Designing a minibinder for a bacterial DjlA N-terminal domain-containing protein

Our target is a bacterial co-chaperone DjlA N-terminal domain-containing protein.

Target sequence: MTDIQFSTDDEIDNAIRAVLCAAFCAEDAEELRRVVRLRLPSAPTPVQIVDAVCAELRWRGRLEFEEQRRLQAAQVLAAFFDLPTSEREAISLMGAV

Starting minibinder: SREEREYRLALRNKRRMLGQGERFIEFVKNAGYSPEKQIKFLKAVGANQVNFFRNFGFLSEEEAEELLRELDRAESVDDLRKVYEKIKKLVQ

Predicted structure:
Amino acid sequence: MTDIQFSTDDEIDNAIRAVLCAAFCAEDAEELRRVVRLRLPSAPTPVQIVDAVCAELRWRGRLEFEEQRRLQAAQVLAAFFDLPTSEREAISLMGAV
Amino acid sequence: SREEREYRLALRNKRRMLGQGERFIEFVKNAGYSPEKQIKFLKAVGANQVNFFRNFGFLSEEEAEELLRELDRAESVDDLRKVYEKIKKLVQ
Repeated sequence: MTDIQFSTDDEIDNAIRAVLCAAFCAEDAEELRRVVRLRLPSAPTPVQIVDAVCAELRWRGRLEFEEQRRLQAAQVLAAFFDLPTSEREAISLMGAV
Repeated sequence: SREEREYRLALRNKRRMLGQGERFIEFVKNAGYSPEKQIKFLKAVGANQVNFFRNFGFLSEEEAEELLRELDRAESVDDLRKVYEKIKKLVQ
């Protein structure tokens, strides 16, 4: 089991920001980042970060084009954190782990 | 109709995306990553925008293909800023 996990506060914060800002185009990304962080374990995987963003946006009634946005999030995180292909695919699956 | 509702949502998302280019650049500068990672990030974000706009008809297939080639060959943040401005002009 090779899992990529984000283990520093800076890595986690940047991953949440990247997903919110660049994939979901959230104008209030910093406010949302703090709340999304509460949905996450201490060393989240990329899939967990995307799931948490989606869960928060879904709660707020702001989750639109989820399949396309998950693909966008996968590409953004892969470019920023050099994720392997298997992780990119896992992020793209709706209702994934 | 459902298609009309989906298109209206796409228009709203277009407006949000068009204002974001300098925010992406500012984000990349503040993240503390190498210039190479900054460029990779901005290429990925740009391709996502182009594909979204192509999917909803805001860009033609030809415009999208040219923009994707311009993103691919970009070598600096300044190159990418220019591509983002071109996307904005073509989609507006």

All the structures and outcomes here come from computation, and none has been checked by experiment.

1. We begin with F to H at position 56, in the binder's second helix, which is predicted to be beneficial. The phenylalanine lies against target F65. Histidine keeps that ring contact and adds a hydrogen bond to target Q68, which probably explains the gain. This design becomes the parent, the one on which we build.

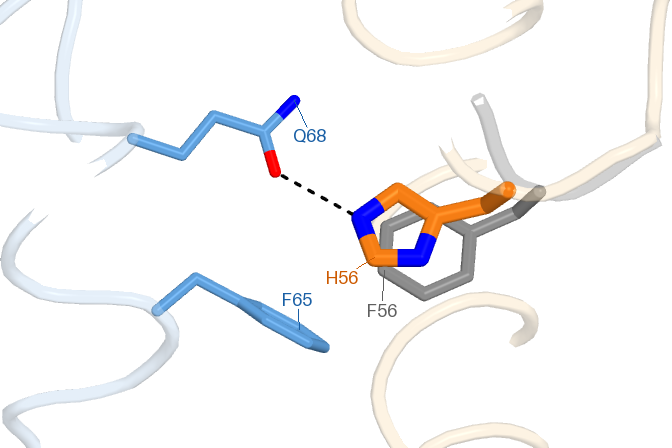
F56H beside target F65 and Q68, with the old side chain in gray, the new one in orange and target residues in blue. Dashes in these pictures mark polar contacts in a single prediction; the discussion ignores those that don't recur across predictions.

2. Next comes A to D at position 31, in the first helix, and it is computed to be unfavorable. Alanine only grazes target N14 and F80, and aspartate grazes N14 alone. The cost may come from putting a charge near a nonpolar ring, or from aspartate's poor fit in helices. We keep the parent.

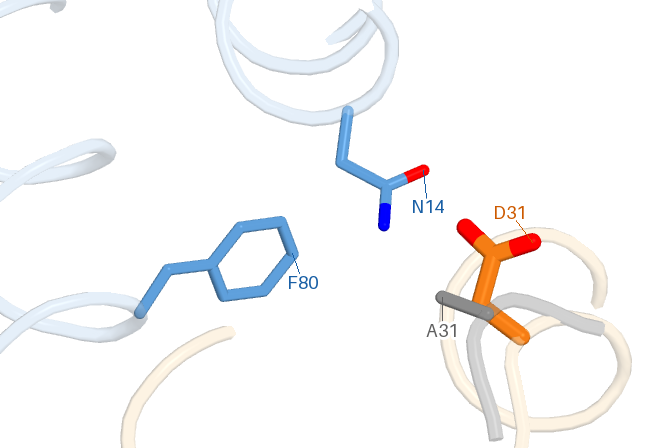
A31D with target N14 and F80.

3. F to W at position 27, also in the first helix, is predicted to be neutral. Both rings rest against target R17, A18 and F80. Tryptophan also reaches target N14, as does a new hydrogen bond from binder Y33. The larger ring fits but brings no clear advantage, so phenylalanine stays.

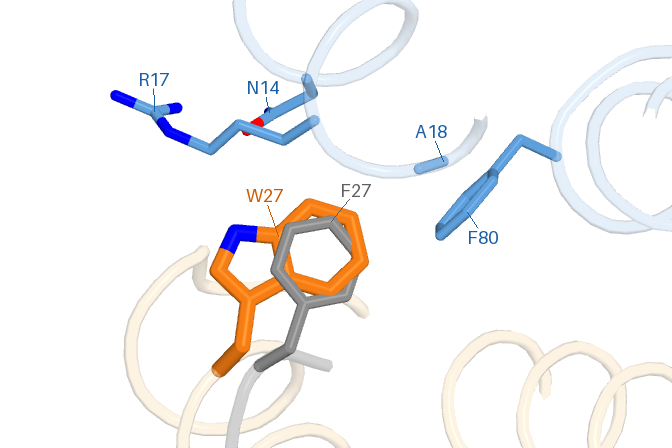
F27W with target N14, R17, A18 and F80.

4. The calculation strongly disfavors N to A at position 13. This first-helix asparagine hydrogen-bonds to target E64 and R69 and leans on F65. Alanine has no polar side chain and only brushes F65 and R69. In this pose the hydrogen bonds appear to matter, and we retain asparagine.

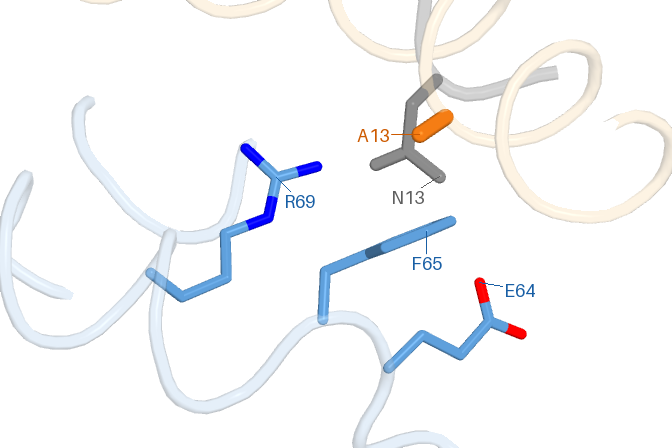
N13A with target E64, F65 and R69.

5. One turn earlier, L to A at position 9 is predicted to be harmless. Leucine touches target E64 and F65, while alanine still reaches F65. The extra bulk seems to contribute little, but removing it gains nothing, so the parent stands.

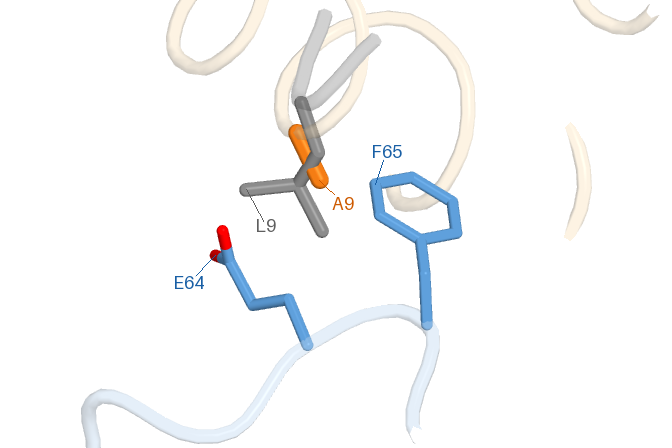
L9A with target E64 and F65.

6. K to W at position 40, in the second helix, is computed to be highly unfavorable. Lysine lies along target A79 and forms a salt bridge with D82. With tryptophan, the model cannot place the binder reliably. Losing the charge pair and adding a bulky ring could both contribute, and we drop the substitution.

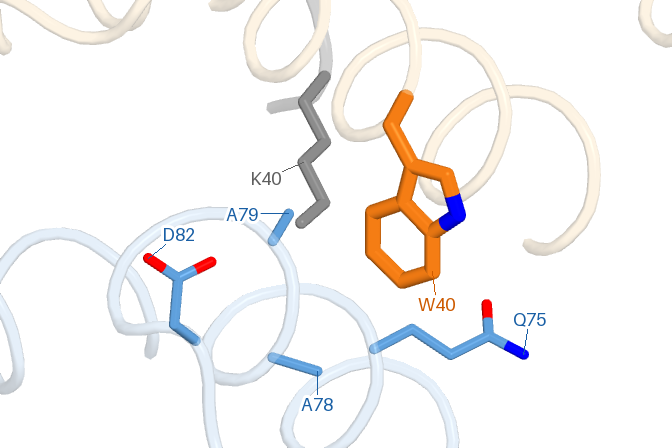
K40W with target Q75, A78, A79 and D82.

7. S to D at position 34, in the loop between the first two helices, is favored by the calculation. Serine has no consistent contact, and aspartate only skims target E87, itself an acid, so local contacts do not explain the gain. What changes is the pose of the whole binder. Binder R12 trades its salt bridge with target E64 for one with target E27, and binder R16 gains a hydrogen bond to the backbone of target C25. Binder L9 leaves target E64 and F65, and binder E6 comes close to E64 despite their like charges. We take this design, with its new pose, as the parent.

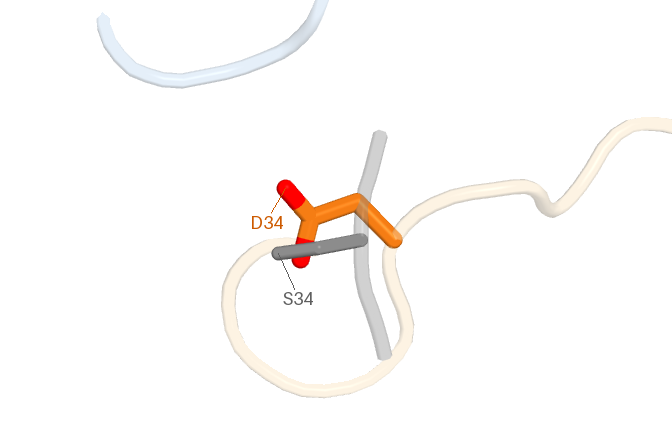
S34D, with the old binder laid onto the new pose and no target residue close enough to draw.

8. Q to F at position 38, early in the second helix, is predicted to be very harmful. Glutamine hydrogen-bonds to target E87, and with phenylalanine no dependable pose emerges. The ring cannot replace that bond and presumably suits an acidic neighbor poorly. Glutamine remains.

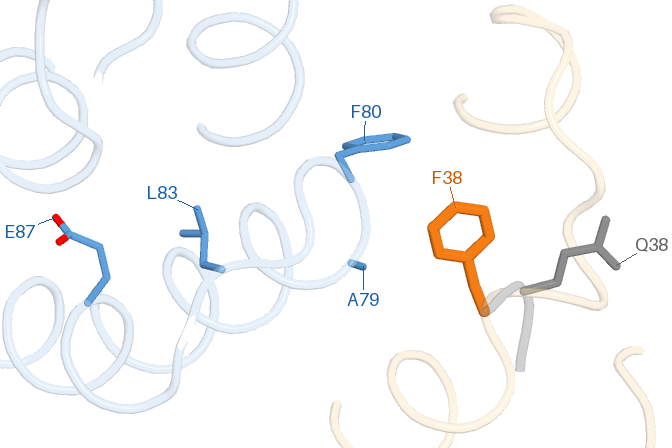
Q38F with target A79, F80, L83 and E87.

9. Back at position 27, F to L is computed to be strongly unfavorable. In the current parent, this ring sits against target E87, A90, I91 and M94, a largely nonpolar patch. Leucine instead meets target R17 and A18, and binder R12 returns from target E27 to E64, much as in the original pose. The smaller side chain may cover the patch too poorly to hold the newer arrangement, so we keep the ring.

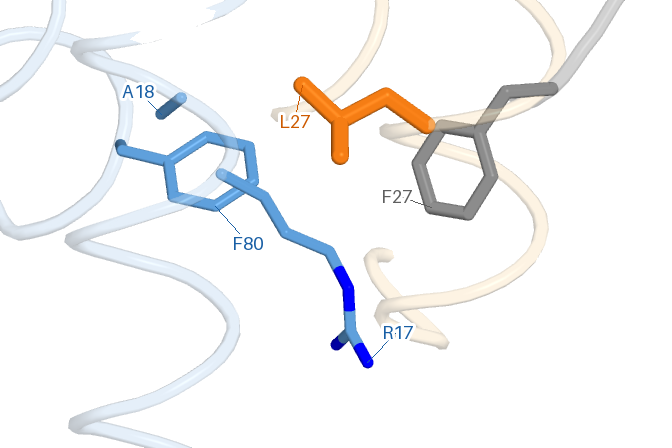
F27L with target R17, A18 and F80, the old binder laid onto the new pose.

10. N to T at position 13 is predicted to be helpful. In the shifted pose, asparagine has already lost the hydrogen bonds we saw in design 4, and both it and threonine make only glancing contact with target F24 and C25. Elsewhere, binder N48 gains contact with target V76. The contacts at position 13 do not explain the improvement, but it shows that a position's needs can change with the pose. This design is our new parent.

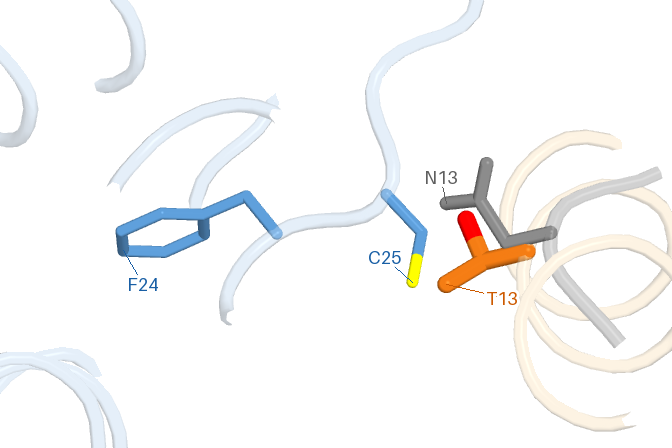
N13T with target F24 and C25.

11. The calculation heavily disfavors K to E at position 40. Lysine's salt bridge with target D82 disappears, and glutamate scarcely reaches target A79. The binder shifts, losing the bridge from its R12 to target E27 as well. Repulsion from D82 is a plausible cause, and we stay with lysine.

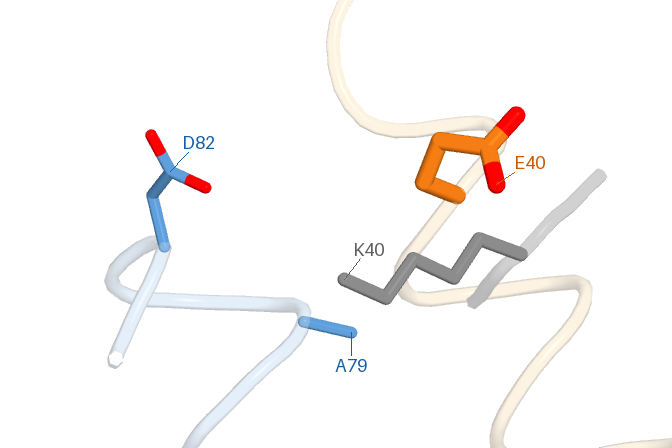
K40E with target A79 and D82.

12. R to K at position 23, in the first helix, is predicted to be highly deleterious. Arginine just grazes target M94, and lysine makes no lasting contact. Binder Q20 also loses its hydrogen bond to the backbone of target C21 and its contact with A22. Arginine may support that neighbor indirectly, since its own contact hardly explains so large an effect. The parent is unchanged.

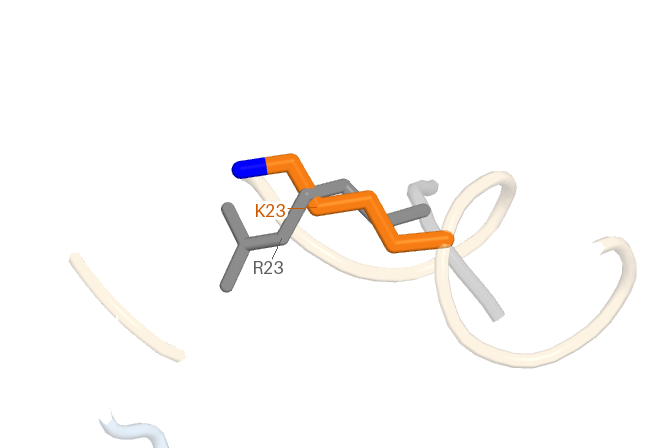
R23K, with the old binder laid onto the new pose and no target residue near enough to show.

13. K to R at position 40 is computed to be very unfavorable. Arginine could in principle preserve the salt bridge to target D82, yet the model finds no trustworthy pose. Taken with tryptophan and glutamate, this suggests that the site needs lysine's slender shape as well as its charge. We keep lysine.

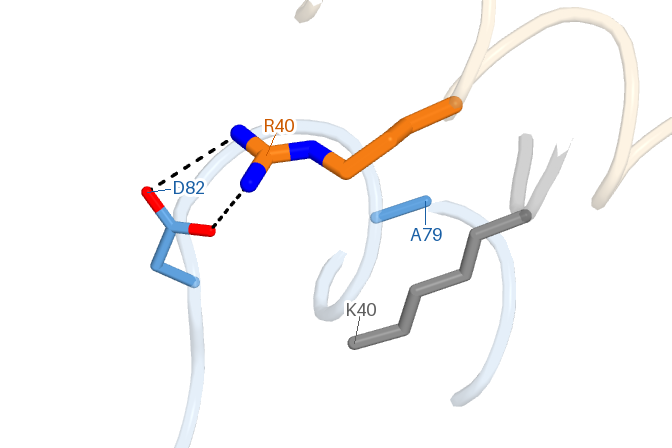
K40R with target A79 and D82.

14. At position 23, R to E is strongly disfavored by the calculation. The faint contact with target M94 vanishes and the binder moves, its R12 and R16 losing their bonds to target E27 and C25. Because lysine also fares badly, charge reversal cannot be the whole story. Something particular to arginine seems to matter, and it stays.

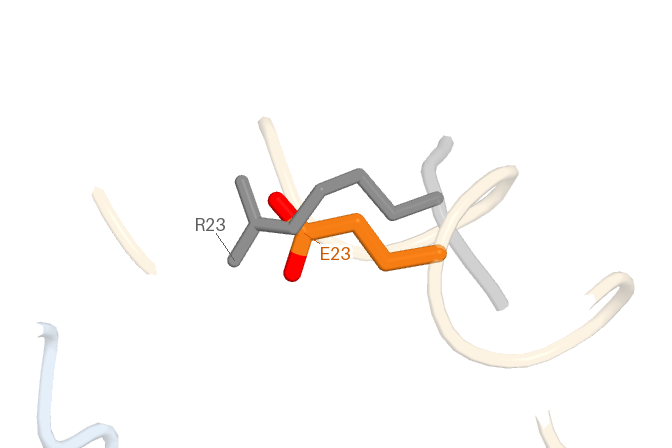
R23E, with the old binder laid onto the new pose and no target residue within drawing range.

15. N to E at position 48, in the second helix, is predicted to be severely harmful. Asparagine nestles among target A23, Q72 and V76. Its side chain hydrogen-bonds to the backbone of A23, and its own backbone bonds to Q72. Glutamate leaves the binder's placement uncertain. It is longer, charged and unable to donate a side-chain hydrogen bond, all likely drawbacks here, so we discard it.

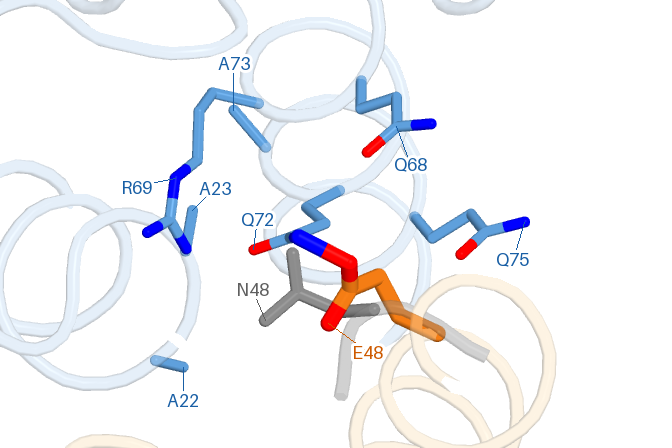
N48E with target A22, A23, Q68, R69, Q72, A73 and Q75.

16. N to I at position 48 is computed to be highly unfavorable. Isoleucine touches target F24 and Q72 but makes neither of asparagine's hydrogen bonds. The pose shifts, and binder R12 and R16 lose their bonds to target E27 and C25. Both replacements thus point to a need for a compact hydrogen-bond donor, and we keep asparagine.

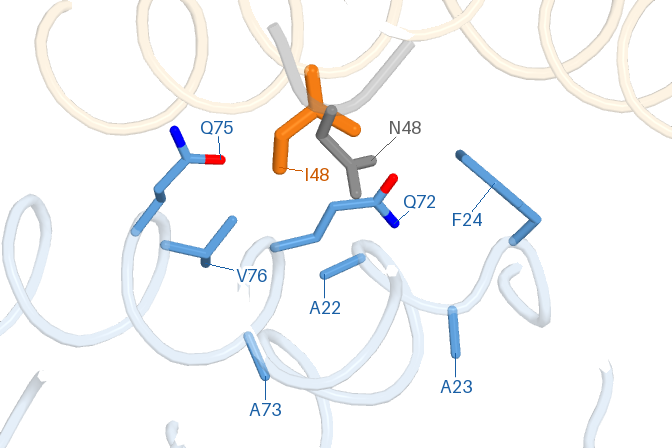
N48I with target A22, A23, F24, Q72, A73, Q75 and V76.

17. Further along that helix, N to M at position 55 is predicted to be neutral. Asparagine contacts target F65 and hydrogen-bonds to Q68, whereas methionine gives up the bond and stretches across F65, Q68 and R69. Binder Y33 gains contact with target S86 and E87, while binder F27 loses target E87 and I91. These changes seem to cancel, and the parent stands.

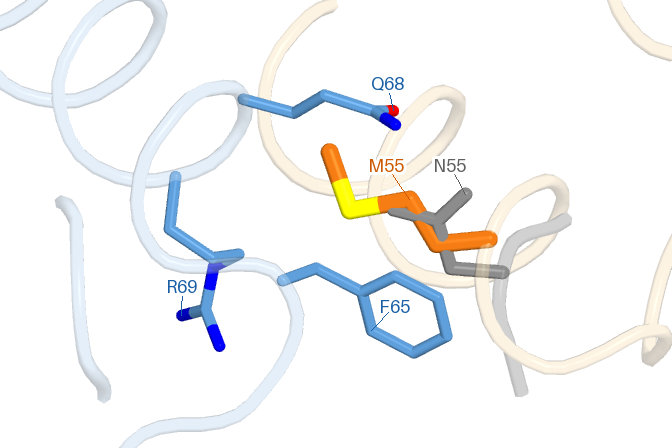
N55M with target F65, Q68 and R69.

18. For A to E at position 31, the prediction is neutral. Alanine now rests against target E87, and glutamate has no stable contact. Binder Y33 and Q38 gain contacts with target E87 and L83, respectively, while binder Q20 and F27 lose some of theirs. Glutamate may simply point into solvent. The aspartate of design 2 was tried in a different pose, so the two are not directly comparable. We keep alanine.

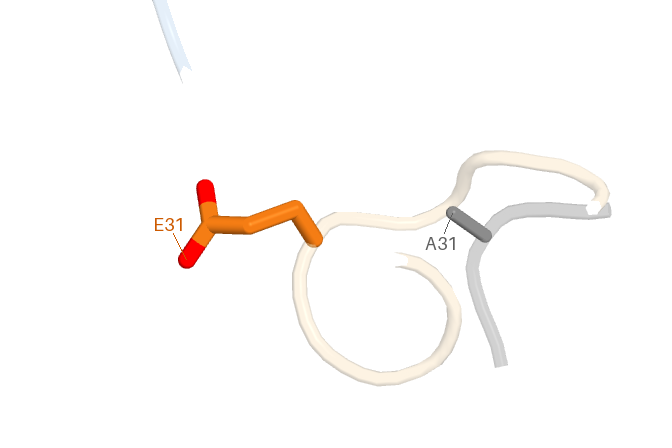
A31E, with the old binder laid onto the new pose and no target residue close enough to appear.

19. A to L at position 31 is predicted to be strongly deleterious. Where alanine meets target E87, leucine settles against target N14 and F80, this position's neighbors in the original pose. Binder R12 and R16 lose their bonds to target E27 and C25. Glutamate is tolerated, so size alone is an unlikely cause; the nonpolar side chain may instead draw the binder toward F80. Alanine stays.

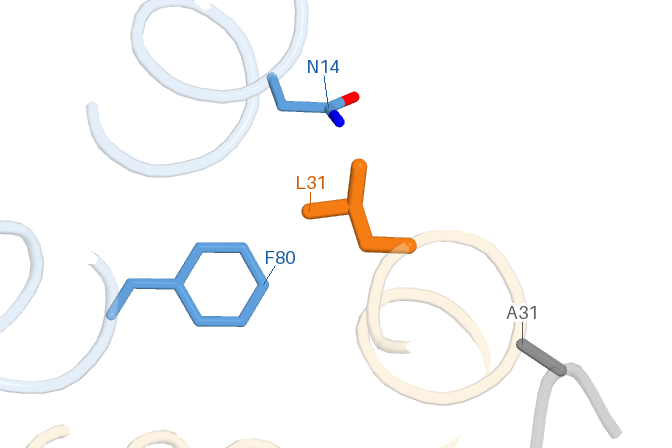
A31L with target N14 and F80, the old binder laid onto the new pose.

The best overall is design 10, which carries F to H at position 56, S to D at position 34 and N to T at position 13. It is computed to be far more favorable than the start, and its interface is modelled with confidence.

Final minibinder: SREEREYRLALRTKRRMLGQGERFIEFVKNAGYDPEKQIKFLKAVGANQVNFFRNHGFLSEEEAEELLRELDRAESVDDLRKVYEKIKKLVQ

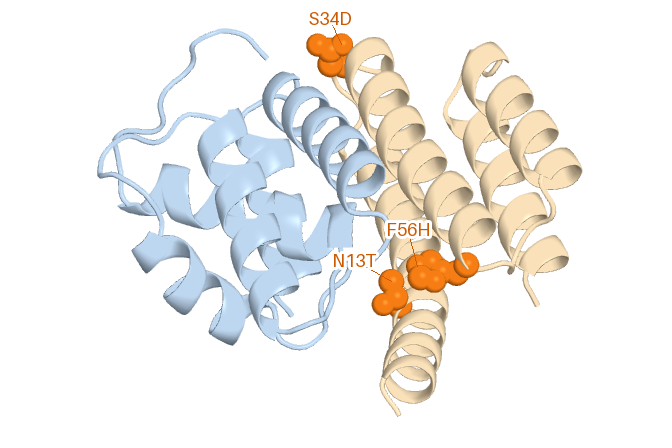
The final complex, with the target in pale blue, the binder in pale orange and side chains that differ from the start as orange spheres.

So what does this target want? Along the binder's first helix, the predictions favor an aromatic ring at position 27 over target A90, I91 and M94, and arginine at position 23, although its role is unclear. In the preferred pose, binder R12 pairs with target E27, and binder R16 and Q20 hydrogen-bond to the target backbone. Binder F24 and F41 add nonpolar contact around target I91. None of these last five positions is varied here, so their importance is inferred from the structure.

Along the second helix, the predictions favor glutamine at 38 for target E87, lysine at 40 for target D82, asparagine at 48 for the backbone of target A23, and histidine at 56 beside target F65. Position 55 accepts either asparagine or methionine. Aspartate at 34 and threonine at 13 are also preferred, though neither makes a substantial contact.

The predictions argue against replacing the polar residues at 38, 40 and 48 with nonpolar ones, against acids at 23, 40 and 48, and against leucine at 27 or 31. Even exchanging lysine and arginine is costly at 23 and 40. Several of the most damaging substitutions restore contacts of the original pose, so a new contact is best judged by what happens to the rest of the modelled interface.